# An antibody Fv against a PepSY domain-containing protein

The starting design was an antibody Fv lying across the helical and strand surfaces of its target, a PepSY domain-containing protein from Micrococcales.

Target: MSDLAEARAAKERLAAELGDRVGVIGVGLERVPDGYCVRVNVRDEATGEQVPATVDGVEVRVAVVGTIRIEG

Starting design: VH: EVQLVQSGAEVKKPGSSVKVSCKASGGTFSSHPVSWVRQAPGQGLEWMGGIIPNLGLVNYAQKFQGRVTITADESTSTAYMELSSLRSEDTAVYYCARLEPFFHGADIWGQGTLVTVSS VL: NFMLTQPHSVSESPGKTVTISCTRSSGSKVDLDFYWYQQRPGSAPTTVIYRDDKRPSGVPDRFSGSIDSSSNSASLTISGLKTEDEADYYCQSADGDPLVVVFGGGTKLTVL

The predicted pose of the binder on its target:
Amino acid sequence: MSDLAEARAAKERLAAELGDRVGVIGVGLERVPDGYCVRVNVRDEATGEQVPATVDGVEVRVAVVGTIRIEG
Amino acid sequence: EVQLVQSGAEVKKPGSSVKVSCKASGGTFSSHPVSWVRQAPGQGLEWMGGIIPNLGLVNYAQKFQGRVTITADESTSTAYMELSSLRSEDTAVYYCARLEPFFHGADIWGQGTLVTVSS
Amino acid sequence: NFMLTQPHSVSESPGKTVTISCTRSSGSKVDLDFYWYQQRPGSAPTTVIYRDDKRPSGVPDRFSGSIDSSSNSASLTISGLKTEDEADYYCQSADGDPLVVVFGGGTKLTVL
């Protein structure tokens, strides 16, 4: 369980570690029953495998949200 | 510093199309999403769609689906928004904005492009 | 999808403090950060707060941002109001859908 301040700090640190890594789409917070985790949305499963499972003791959850292409 | 420079104002007839350009200078282009936002006279900001240039990822607001096309050219650091089948209610200032990676909020705004649709 | 609700207008005297609220409707699964944009008449928006509570270089420290997770909301606070602060203010957030951003309806700040 991580409080909001811990989760926000972990989110900022993870975003800095990911830099401009291709395939990472979003980094935010997810509400969980007893606090917060960091949520990372990625293009594909391969990118998701590069994301650490924790940062500073805060759980990191990964979701594949895919690519949406509408002619372009 | 980092700037987004948009193409100049346009006057269009109903039924035609407009293509607005947004050129980035002095900073990174390919890894930052570019968002297109319009503002009708006296109204608020309305999101139209966006692109992440290095992923080729594009998404559009449902309201504009089928009429808007957003593209990017990494070699010139330029994003484009084309709106077709123009109507008088499309009269607005059209902005591009560069978003922070991963957090999806704007750090740099273009100066805006007035598009006037009149018969 | 969610909505962001702002008051339509607020007013306050020079030297005083104003707070503009921005409330996210329910249903968001992932909380992305809040941004605040200032738009003076006839001008493009500019970012005055990013990632909930951070100020870009050049934005005076009398501008501050905060969040209240229990009410699913953000606030922009401007202390020491000056007449040049008279503008429209927009909040913005997102919910993790690719590229989708959501704007509040905007708040007209009048400094009297």

Residues are numbered sequentially along each chain. Those labelled heavy or light belong to the binder. All structures and outcomes here came from prediction, and no affinity was measured.

Heavy Phe102 and light Asp31 made backbone hydrogen bonds to a target strand, at Val27 and Leu29 respectively. Heavy Phe103 rested on a helix, whose charged residues, target Arg8, Lys11 and Glu12, formed salt bridges with the light chain. CDR-H2 met the target's C-terminal stretch.

## CDR-H1, CDR-H2 and the light-chain loops

Trial 1, heavy N59R + light V30G, was predicted to be neutral, so the start remained the incumbent, the best design so far. The new CDR-H2 arginine sat near the like-charged target Arg69, while glycine in CDR-L1 gave up valine's packing on target Gly28 and Arg39. Both look costly, so the contacts do not explain the tolerance.

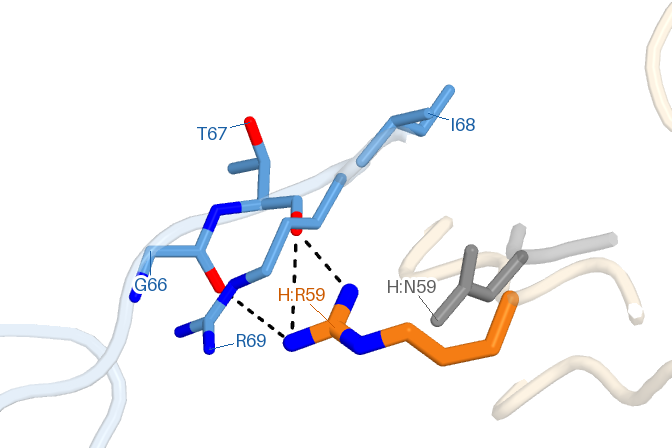
Heavy N59R beside target Ile68 and Arg69, with the old side chain gray, the new one orange and target residues blue. Dashes in these pictures mark polar contacts in a single prediction; the text counts only contacts that most of the models share.

In trial 2, heavy S31H made no appreciable computed difference and was dropped. Histidine in CDR-H1 lay against target Asp20, which serine had only grazed, but closer contact brought no advantage.

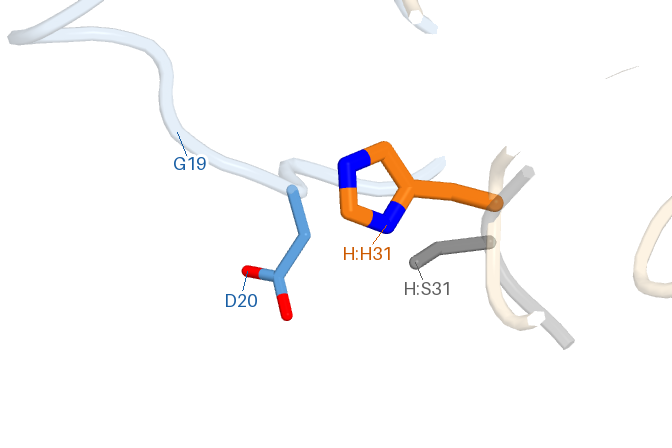
Heavy S31H with target Gly19 and Asp20.

Heavy L57I, in trial 3, was also predicted to be neutral and was not kept. This CDR-H2 leucine had touched target Ile25, Thr67 and Ile68. Isoleucine retained only Ile25, suggesting that the other contacts mattered little.

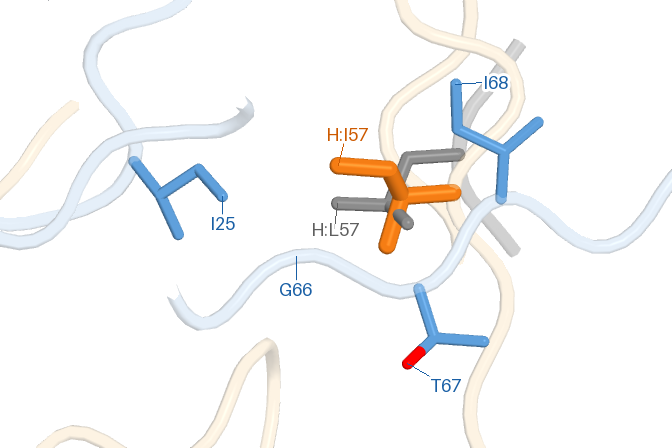
Heavy L57I with target Ile25, Thr67 and Ile68.

Trial 4, heavy L55E + light K29Y + light R51K, was disfavored by the calculation and discarded. The CDR-H2 glutamate gained a salt bridge to target Arg43 and a hydrogen bond to the Gly23 backbone, while light position 29 stayed peripheral. In CDR-L2, however, light positions 51 and 54 both lost their salt bridges to target Glu12. Lysine keeps arginine's charge but not its reach or geometry, and those losses may have outweighed the gains.

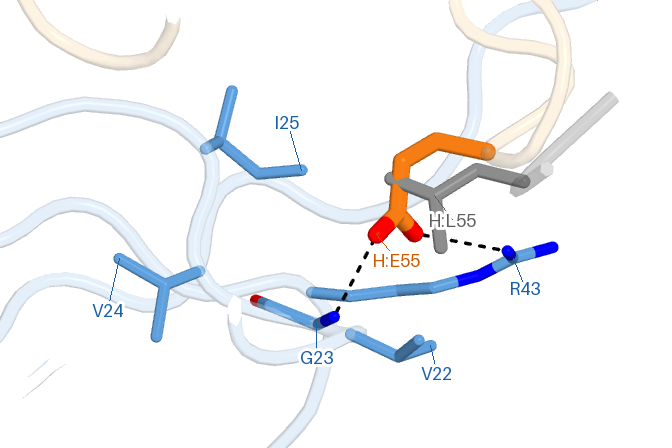
Heavy L55E with target Gly23, Ile25 and Arg43.

Light D31E, in trial 5, was computed to be favorable and became the incumbent. This CDR-L1 residue kept its backbone bond to target Leu29 and its salt bridge to target Arg31, and now also packed against that arginine. The extra methylene probably let the same charge fit more snugly.

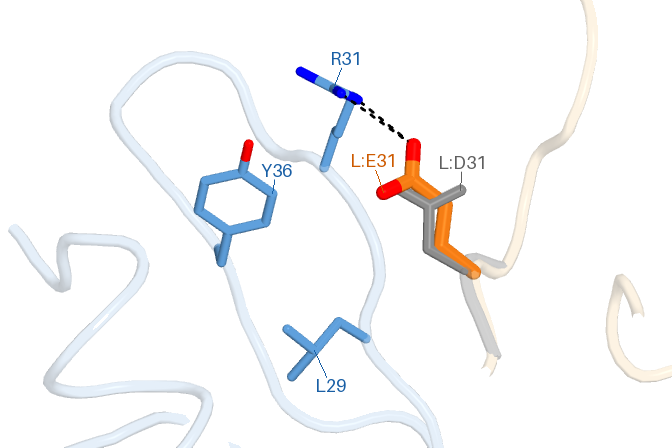
Light D31E with target Leu29, Arg31 and Tyr36.

## CDR-H3 between helix and strand

Trial 6, heavy H104V + light R51Q, was predicted to be strongly deleterious and was rejected. Histidine had packed on target Ile25 and hydrogen-bonded to its backbone, whereas valine made no lasting contact. Uncharged glutamine could not replace the salt bridge from light Arg51 to target Glu12. Either loss, or both, could have been responsible.

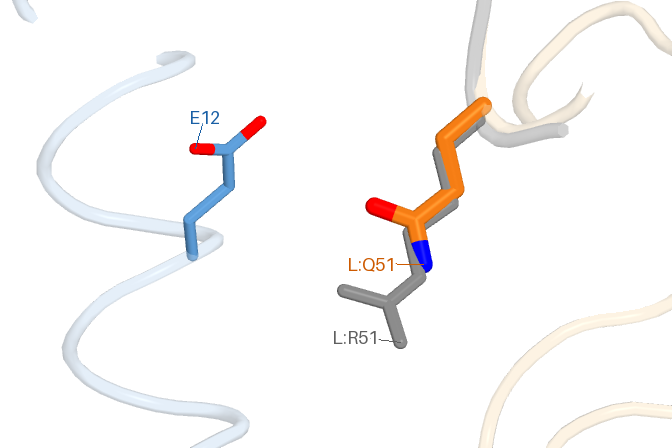
Light R51Q with target Glu12.

Heavy I52P + heavy F103R, in trial 7, was strongly disfavored by the calculation, leaving the incumbent in place. Arginine lost the ring's packing on target Lys11 and Ala15, and proline in CDR-H2 lost a faint contact with target Ile25. The binder shifted, and heavy His104 let go of that isoleucine too. The two replacements' effects could not be separated.

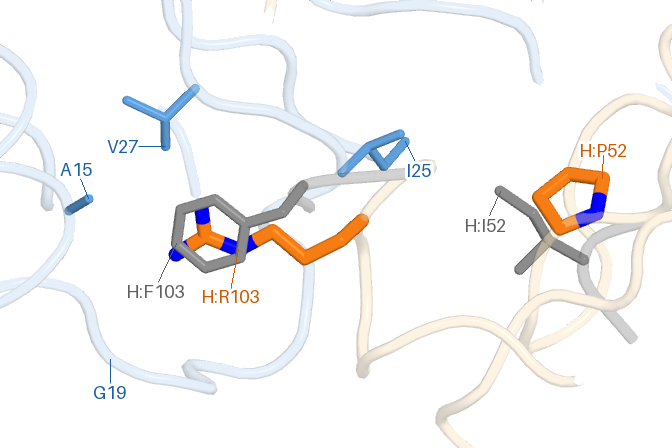
Heavy F103R + heavy I52P near target Ala15, Gly19, Ile25 and Val27, with the old binder laid onto the new pose.

Trial 8 combined heavy F102S + light G96N, which was predicted to be neutral and was set aside. Serine lost the ring's contacts with target Leu18, Gly19, Asp20 and Val24 but preserved the backbone bond to Val27. Asparagine in CDR-L3 added packing and a hydrogen bond at target Asn41. Either the ring was dispensable or the asparagine compensated.

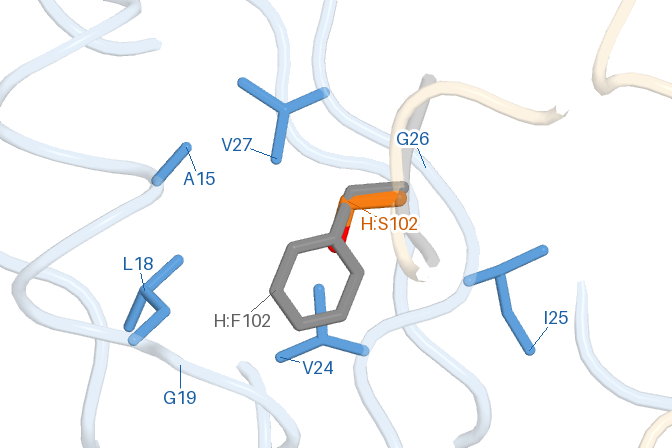
Heavy F102S with target Leu18, Gly19, Val24, Gly26 and Val27.

## The light chain along the strands and helix

In trial 9, light L32Y + light F34I + light P98T was predicted to be beneficial, and all three were carried forward. Where leucine in CDR-L1 had met only target Gly28, tyrosine covered Gly26 through Gly28 and hydrogen-bonded to target Asn41. Glycines leave a strand's backbone exposed, which plausibly suits a flat ring. Light position 34 had no stable target contact before or after, and threonine gave up proline's packing on target Val65. Tyrosine was the likeliest contributor, though it was never tested alone.

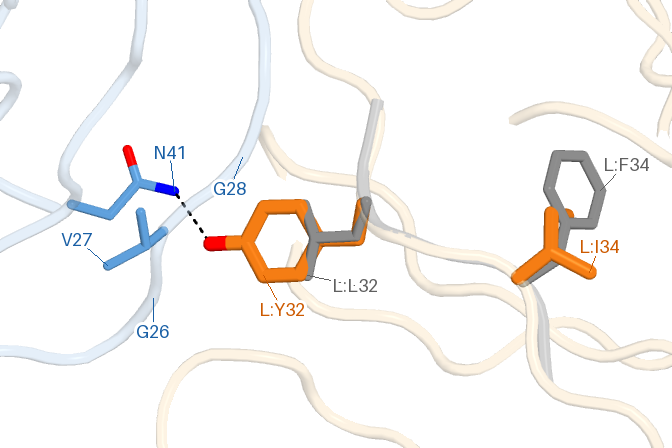
Light L32Y + light F34I with target Gly26, Val27, Gly28 and Asn41.

Trial 10, heavy N59L + light D33Q + light D53Q, was computed to be unfavorable and was dropped. Light Gln33 traded a salt bridge with target Lys11 for a hydrogen bond and packing, and light Gln53 lost the bridge to target Arg8. Heavy Leu59 sat more loosely against target Ile68 than asparagine had. Removing negative charge opposite the basic helix residues was a plausible cause.

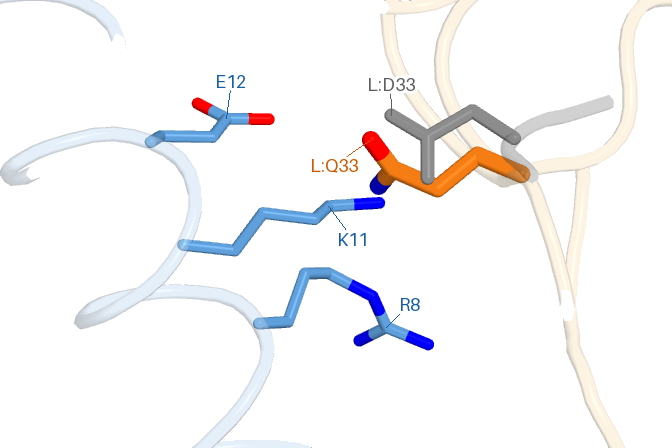
Light D33Q with target Arg8, Lys11 and Glu12.

## CDR-H2, CDR-L3 and CDR-H3

Heavy V58T + light G96S, in trial 11, left the prediction about level and the incumbent unchanged. Threonine, like valine, only brushed the target's C-terminal stretch. Serine kept glycine's hydrogen bond to target Asn41, a backbone interaction available to either residue.

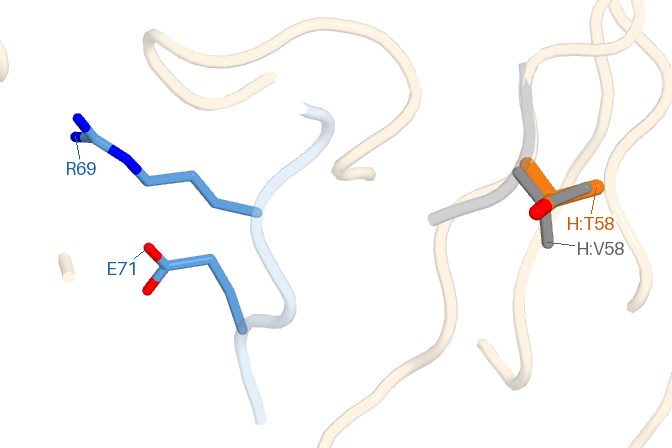
Heavy V58T with target Arg69 and Glu71.

Trial 12 tested heavy F103K alone, which was predicted to be deleterious and was rejected. Packing on target Lys11 and Ala15 gave way to a positive charge near Lys11. Together with trial 7, this suggested that the helix patch prefers a nonpolar partner to a cation.

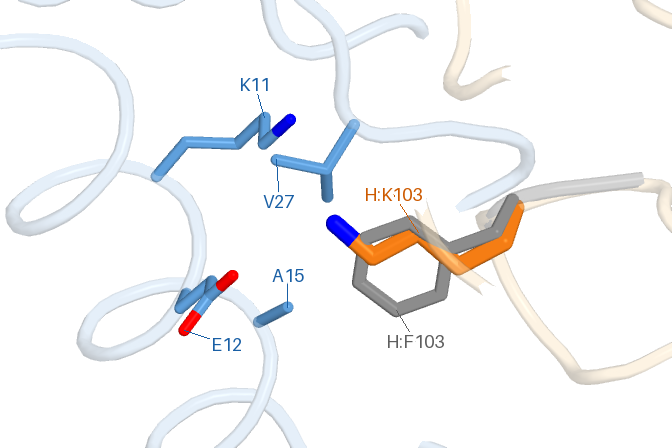
Heavy F103K with target Lys11, Glu12 and Ala15.

In trial 13, heavy V58H + light A94Y was favored by the calculation and became the incumbent. Histidine packed against target Glu71 and hydrogen-bonded to its backbone, engaging a residue that valine had scarcely reached. The CDR-L3 tyrosine only skimmed target Ile25, and light Tyr32 lost its bond to target Asn41. The contacts pointed to histidine, but an indirect contribution from light Tyr94 remained possible.

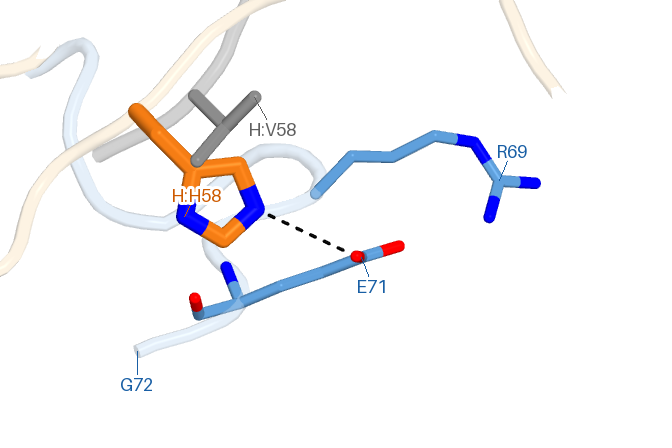
Heavy V58H with target Arg69, Glu71 and Gly72.

Light D97P, in trial 14, was predicted to be neutral and was not adopted. CDR-L3 lost its salt bridge to target Arg39 and the bond from light Gly96 to target Asn41. Light Tyr32 regained its own bond to that asparagine, perhaps offsetting the losses.

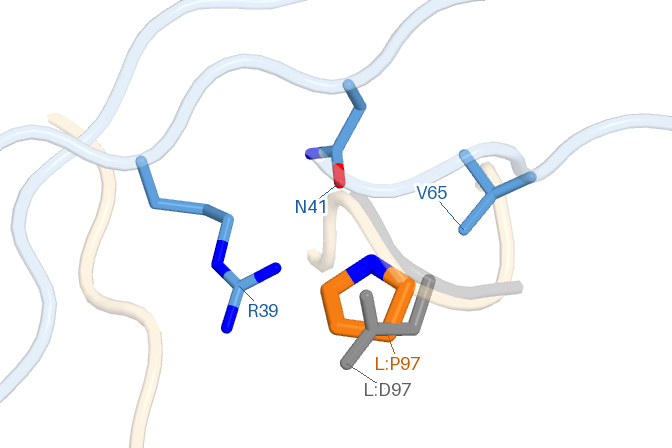
Light D97P with target Arg39, Asn41 and Val65.

For heavy F102V, in trial 15, the calculation showed little change, and the incumbent stayed. Valine no longer reached target Ala15, Leu18 or Gly19, but it still packed on Val24, Gly26 and Val27 and kept the backbone bond.

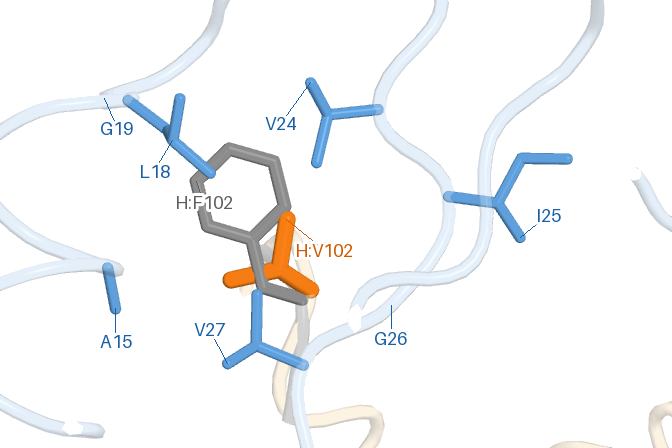
Heavy F102V with target Ala15, Leu18, Val24 and Val27.

Trial 16, heavy F102M, was likewise predicted to be neutral and was not retained. Methionine covered the same target residues as phenylalanine except Leu18. Every variant here preserved the backbone bond to target Val27, suggesting that it mattered more than side-chain size.

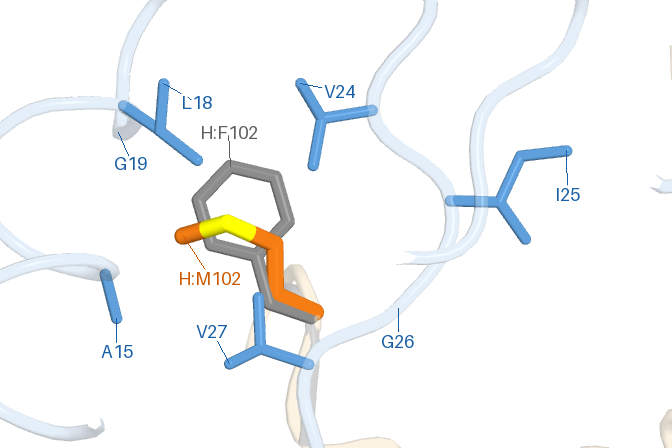
Heavy F102M with target Ala15, Gly19, Val24 and Val27.

## The whole interface

The best design in the series came from trial 13 and carried heavy V58H + light D31E + light L32Y + light F34I + light A94Y + light P98T. It was computed to be far more favorable than the start, with a confidently predicted interface.

Final design: VH: EVQLVQSGAEVKKPGSSVKVSCKASGGTFSSHPVSWVRQAPGQGLEWMGGIIPNLGLHNYAQKFQGRVTITADESTSTAYMELSSLRSEDTAVYYCARLEPFFHGADIWGQGTLVTVSS VL: NFMLTQPHSVSESPGKTVTISCTRSSGSKVEYDIYWYQQRPGSAPTTVIYRDDKRPSGVPDRFSGSIDSSSNSASLTISGLKTEDEADYYCQSYDGDTLVVVFGGGTKLTVL

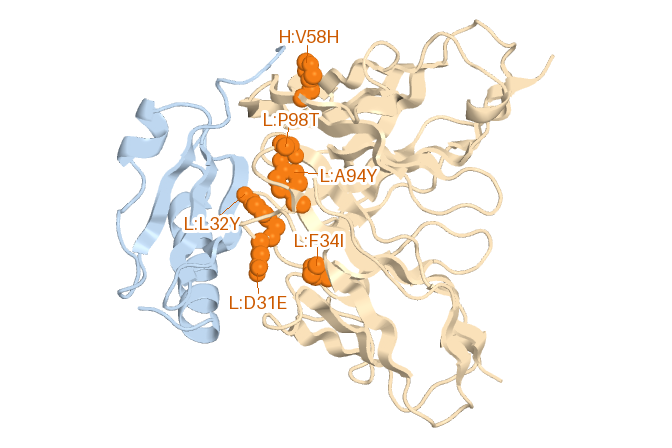
The final complex, with the target pale blue, the binder pale orange and side chains that differ from the start as orange spheres.

The predictions favored a binder that pairs its backbone with target Val27 and Leu29 through heavy position 102 and light position 31. The heavy position tolerated several side chains, while the light position preferred glutamate to aspartate beside target Arg31. With support only from combined replacements, they also favored tyrosine at light 32 over the strand's glycines, and histidines at heavy 58 and 104 to bond with the target backbone.

Along the helix, the favored arrangement was a nonpolar ring at heavy 103, acidic residues at light 33 and 53 facing target Lys11 and Arg8, and light Arg51 facing target Glu12. The clearest thing to avoid was positive charge at heavy 103. Combinations that broke those helix salt bridges were also disfavored, even when they added contacts elsewhere.